# Reading a minibinder interface, one side chain at a time

Our target is a response regulator receiver domain-containing protein from Terriglobus: MSILRLDGDSAFPPPPHDAVAQFSERSAPRRRRVLVVDDERLITDTVVQILNIHGYDAFGAYSANEAMKLAENFHPDFLLSDVMMPGTNGIELAVAVQEMLPTVQVLLFSGQAGTSQLIENRNLPFALEAKPIHPDKLIKTLENLGRRRR

We start from this 94-residue minibinder: NSSSNSSSSKDEKLYAVLMLLYMFLSGGGKKPLTKKEFKEIFKKSKSARELFKLLRKKFKDDKEYESYYEEVDKMNDEDFEEAYEILKKIIKRQ

The site spans a helical stretch of the target, with hydrophobic L42, I43, V47, I50 and I53, and a second segment from P132 to D136. The binder lays its second helix across both, while its sixth helix reaches target D45 and Q49. Every structure and outcome here is computed, and none is measured.

## 1. Positions 21, 68 and 91

We change L to K at position 21, Y to F at 68 and I to T at 91. Predicted affinity is far lower than at the start, with no reliable pose. Binder L21 normally rests on target T46, Y68 hydrogen-bonds to target H134, and I91 grazes target L42. Burying lysine's charge may be costly, but we cannot separate the three changes.

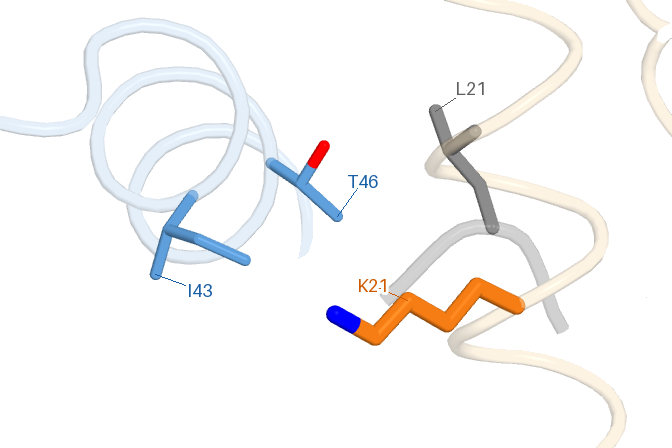
L to K at position 21 near target I43 and T46, with the old side chain gray, the new one orange and the target's residues blue. Throughout, dashed lines are the polar contacts of just the one model drawn; the text follows the consensus of the predictions, so the two can differ.

## 2. Positions 15, 21 and 38

Changing Y to H at position 15, L to E at 21 and F to M at 38 is likely a major setback. The model cannot place the binder confidently. The original side chains cover target I50 and its neighbors, T46 and L42, respectively, so three packing points are disturbed together, and position 21 again receives a charge.

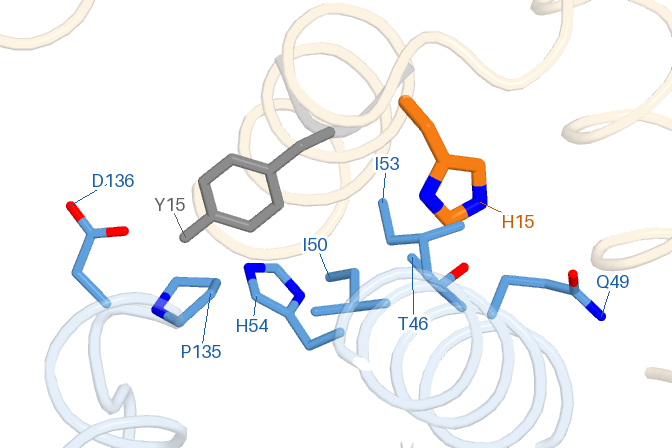
Y to H at position 15, laid onto the earlier pose, near target I50, H54 and D136.

## 3. Positions 14, 22 and 86

Per the model, L to I at position 14, Y to V at 22 and I to Q at 86 probably lower affinity sharply. No dependable pose emerges. Binder L14 and I86 meet target I53 and Q49, while Y22 spans target I43, V47 and P135. Valine may be too short for that space, and it is less suited to a helix.

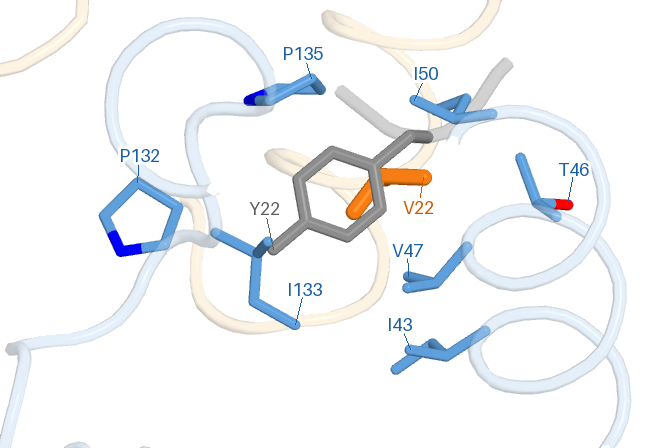
Y to V at position 22 near target I43, V47 and P135.

## 4. Position 11

Here the binder carries D to K at position 11, and it outperforms the starting design in predicted binding. Aspartate only brushes target I53, whereas lysine packs against it, plausibly helped by its longer hydrocarbon stem. Binder Y68 loses its hydrogen bond to target H134, but this variant becomes the current lead.

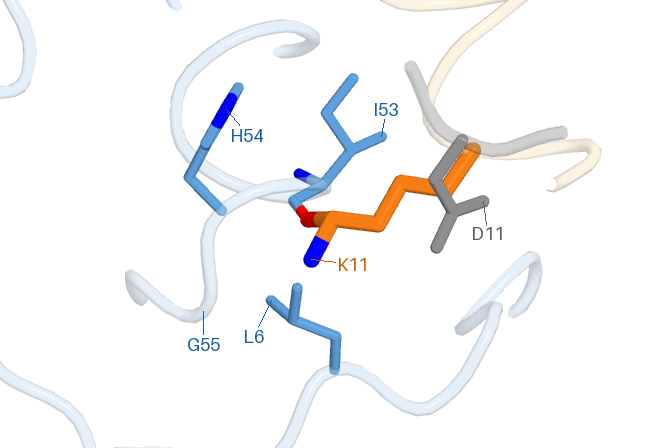
D to K at position 11 near target I53 and H54, with the old binder laid onto the new pose.

## 5. Positions 14, 18 and 21

Note that L to V at position 14, L to R at 18 and L to M at 21 are expected to weaken the complex greatly. The pose becomes uncertain. These leucines line up along target I53, I50, Q49 and T46, and an arginine in the middle of that largely nonpolar strip is a plausible culprit.

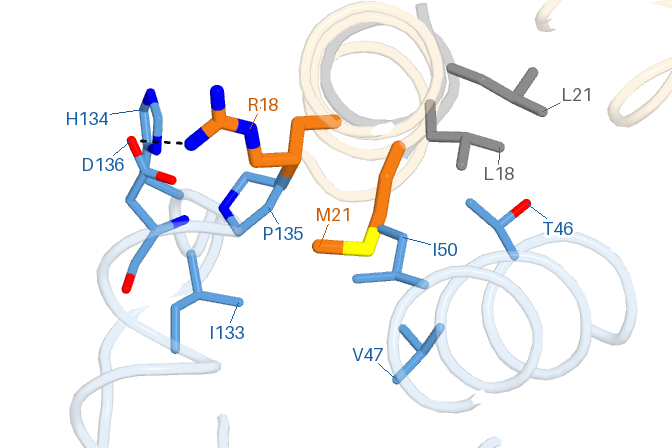
L to R at position 18 and L to M at 21, with target T46, V47 and I50.

## 6. Position 26

With S to Y at position 26, predicted affinity falls far below the current lead's. Serine sits against target P132, and tyrosine leaves us without a trustworthy pose. This change stands alone, so we can infer that the bulky ring is poorly accommodated here.

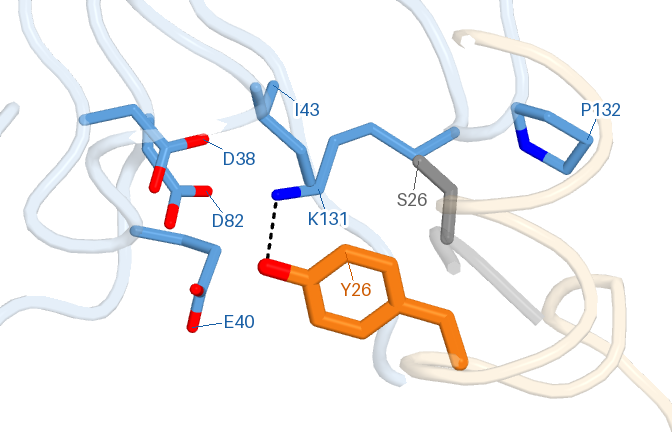
S to Y at position 26 near target I43, K131 and P132.

## 7. Position 14

L to I at position 14 is likely a wash. Isoleucine makes lighter contact with target I53 at no clear cost, and we keep leucine. This suggests that the other two changes drove the loss in variant 3.

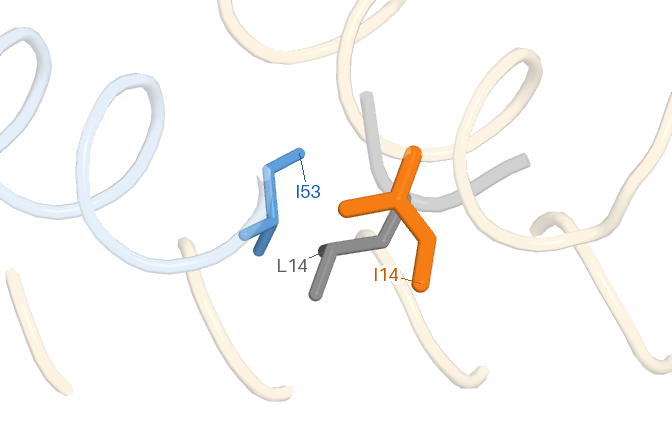
L to I at position 14 beside target I53.

## 8. Positions 15, 19 and 26

The model suggests that Y to A at position 15, M to K at 19 and S to Q at 26 boost affinity greatly. Alanine gives up tyrosine's broad packing and its hydrogen bonds to target D136. Binder K19, where methionine met only target P135, now also packs on I50, hydrogen-bonds to H54 and forms a salt bridge with D136. Perhaps alanine makes room for it.

Binder Q26 keeps the contact with target P132 and adds a hydrogen bond to the I133 backbone. We cannot divide the credit, and all three changes enter the current lead.

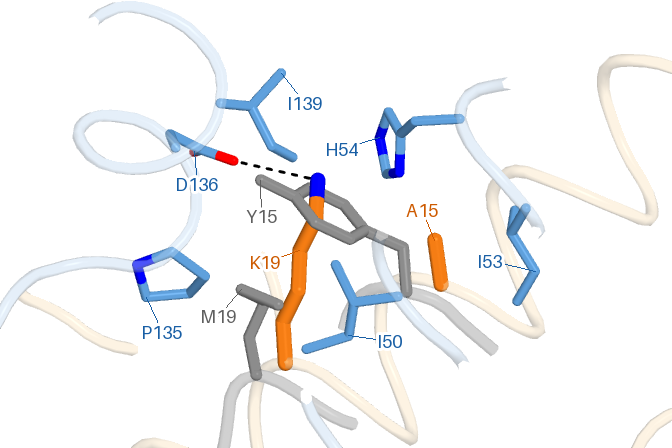
Y to A at position 15 and M to K at 19, near target I50, H54, P135 and D136.

## 9. Positions 22, 49 and 54

This binder, with Y to L at position 22, R to K at 49 and L to K at 54, beats the current lead in modelled binding. Leucine lets go of target I43 and I133 but holds V47, I50 and P135, while binder M23 and Q26 gain packing on target H134 and I133. A compact hydrophobe may let the helix settle better. Binder positions 49 and 54 make no lasting target contact, though they could act indirectly. We carry all three forward.

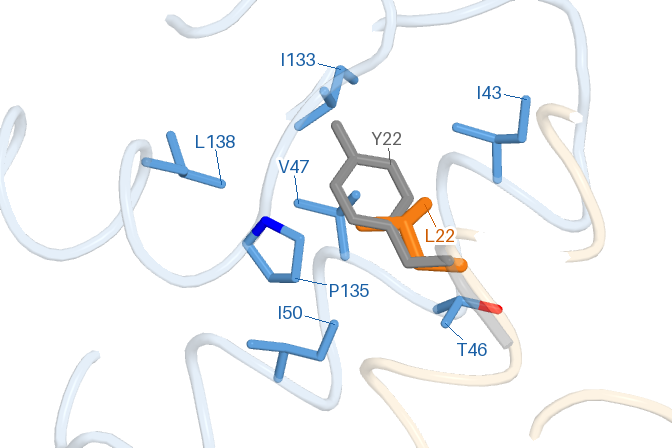
Y to L at position 22 among target V47, I50 and P135.

## 10. Positions 11, 25 and 38

We expect K to I at position 11, L to Y at 25 and F to W at 38 to weaken the complex substantially. Isoleucine still meets target I53. Tyrosine, however, keeps only L42 of leucine's two partners, target L42 and I43, and tryptophan loses phenylalanine's hold on L42. Larger rings apparently fit this patch less well.

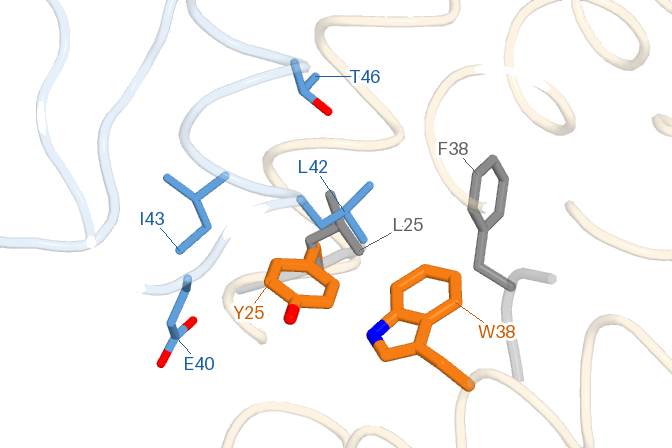
L to Y at position 25 and F to W at 38, near target L42 and I43.

## 11. Positions 14, 21 and 89

The variant with L to Y at position 14, L to F at 21 and K to N at 89 has lower predicted affinity than the current lead. The rings keep the leucines' contacts with target I53 and T46, and position 89 stays off the interface. Binder L18 loses target I53 and Y68 shifts its hydrogen bond, but the contacts offer no clear explanation.

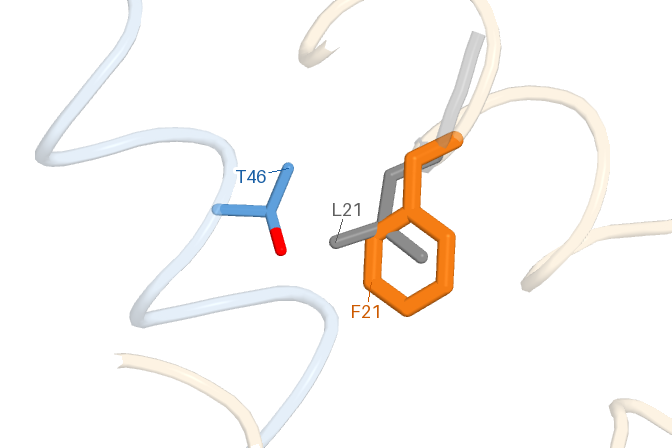
L to F at position 21 beside target T46.

## 12. Positions 15, 26 and 64

A to Q at position 15, Q to Y at 26 and E to I at 64 are likely a setback. Glutamine gains a hydrogen bond to the target's I50 backbone, and tyrosine adds packing on target I43 and K131. Yet position 26 loses its bond to the target's I133 backbone, and position 64 its bond to H134. The extra packing may not repay those losses.

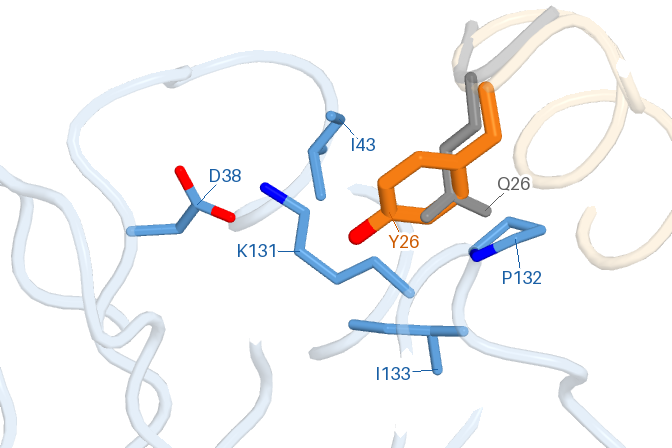
Q to Y at position 26 near target I43, K131, P132 and I133.

## 13. Positions 32, 35 and 68

According to the model, P to K at position 32, K to A at 35 and Y to F at 68 probably raise affinity. In a binder loop, lysine forms a salt bridge with target E40 where proline had no stable contact. Alanine eases off target L42, and phenylalanine keeps target P135 while giving up tyrosine's hydrogen bond to D136. The new charge pair may help, though it is not tested alone. This variant becomes the current lead.

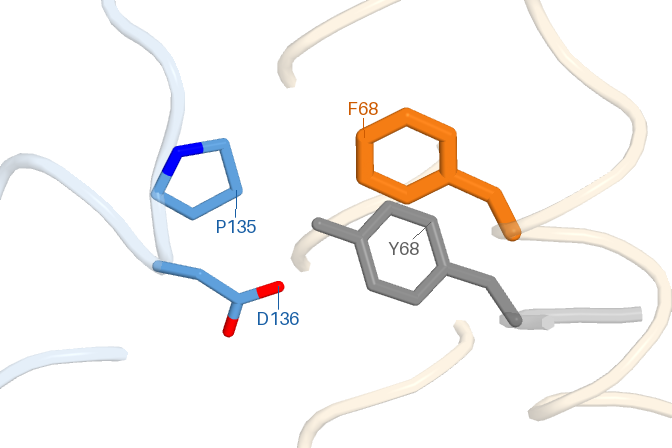
Y to F at position 68 near target P135 and D136.

## 14. Positions 18, 21 and 93

Carrying L to E at position 18, L to M at 21 and R to K at 93, the binder badly underperforms the current lead in predicted binding. Glutamate puts a charge against target Q49 and hydrophobic I50, and methionine loses target T46. Lysine keeps none of arginine's links to target R41, D45 and Y62, so the same charge seems insufficient without arginine's reach and branched tip.

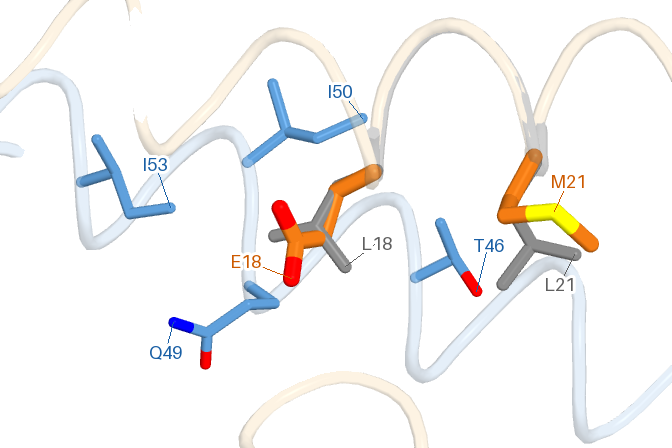
L to E at position 18 and L to M at 21, near target T46, Q49 and I50.

## 15. Position 11

K to R at position 11 is expected to leave the complex about as strong. Arginine packs on target I53, which lysine by now only skims. Either long, positive side chain seems acceptable, and lysine stays.

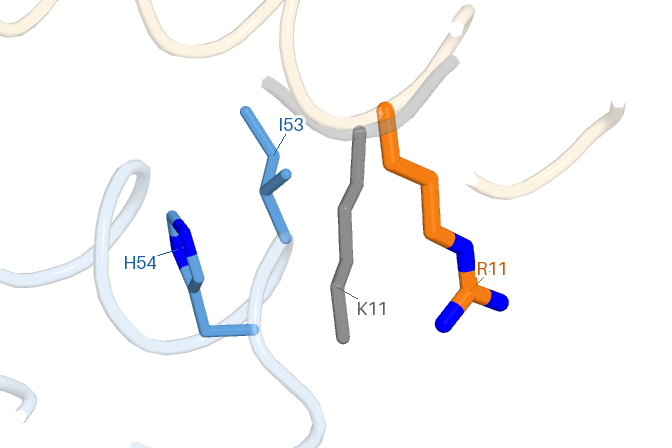
K to R at position 11 near target I53 and H54.

## 16. Positions 22, 26 and 90

With L to K at position 22, Q to F at 26 and I to L at 90, computed affinity is far below the current lead's. No convincing pose remains. Lysine brings charge to the site bordered by target V47, I50 and P135, and phenylalanine cannot replace glutamine's hydrogen bond. Either could hurt, as could disturbing binder I90's fit against target D45 and Q49.

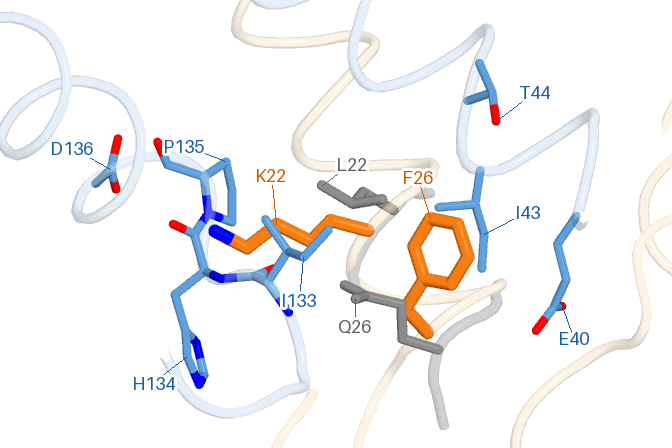
Q to F at position 26 and L to K at 22, laid onto the earlier pose, with target I43, I133 and P135.

## 17. Position 15

A to D at position 15 is likely a step back. Aspartate keeps alanine's contact with target I53 and even adds a hydrogen bond to H54. That bond may not cover the cost of stripping water from a carboxylate beside a hydrophobic surface.

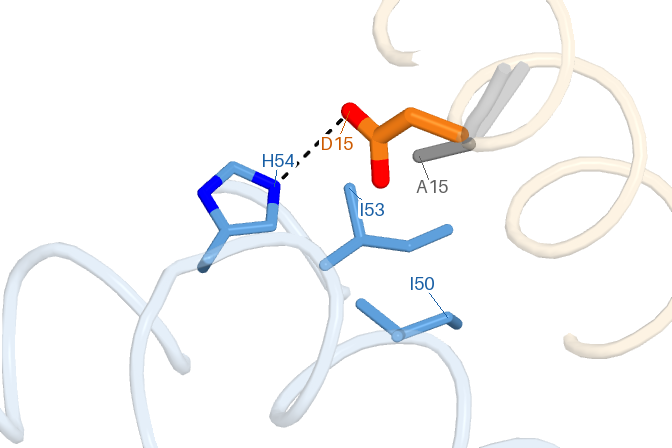
A to D at position 15 near target I50, I53 and H54.

## What this target wants

The best design is variant 13, which includes the changes from variants 4, 8 and 9. Its modelled interface is confident, and it is predicted to bind far better than the start.

Here is its sequence: NSSSNSSSSKKEKLAAVLKLLLMFLQGGGKKKLTAKEFKEIFKKSKSAKELFKKLRKKFKDDKEYESFYEEVDKMNDEDFEEAYEILKKIIKRQ

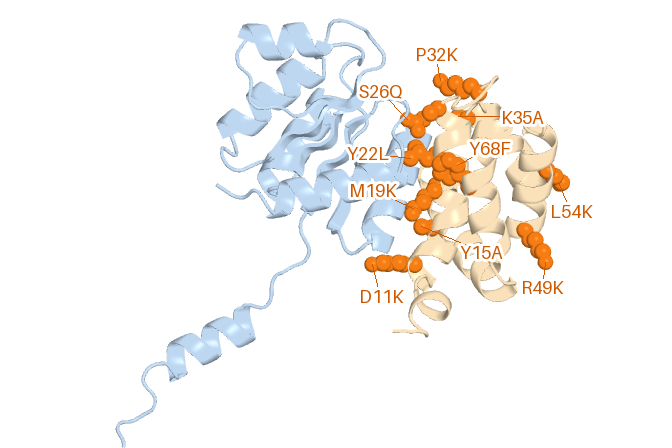
The final complex, with the target pale blue, the binder pale orange and side chains that differ from the start as orange spheres.

The predictions favor a row of binder leucines at 18, 21, 22 and 25 over the target's surface from L42 to I50. Binder F38 covers target L42, M23 and F68 meet P135, and I86 and I90 rest on Q49. Beside target I53, they favor alanine at binder position 15, leucine or isoleucine at 14, and lysine or arginine at 11.

Around that core, they favor polar side chains with specific partners: binder K19 with target D136, K32 with E40, R93 with D45, and Q26 with the I133 backbone.

They argue against charges at binder positions 18, 21 and 22, aromatic rings at 26, aspartate at 15 and larger rings at 25 and 38. Most of these were tried alongside other changes, so the firmest warnings are against tyrosine at 26 and aspartate at 15.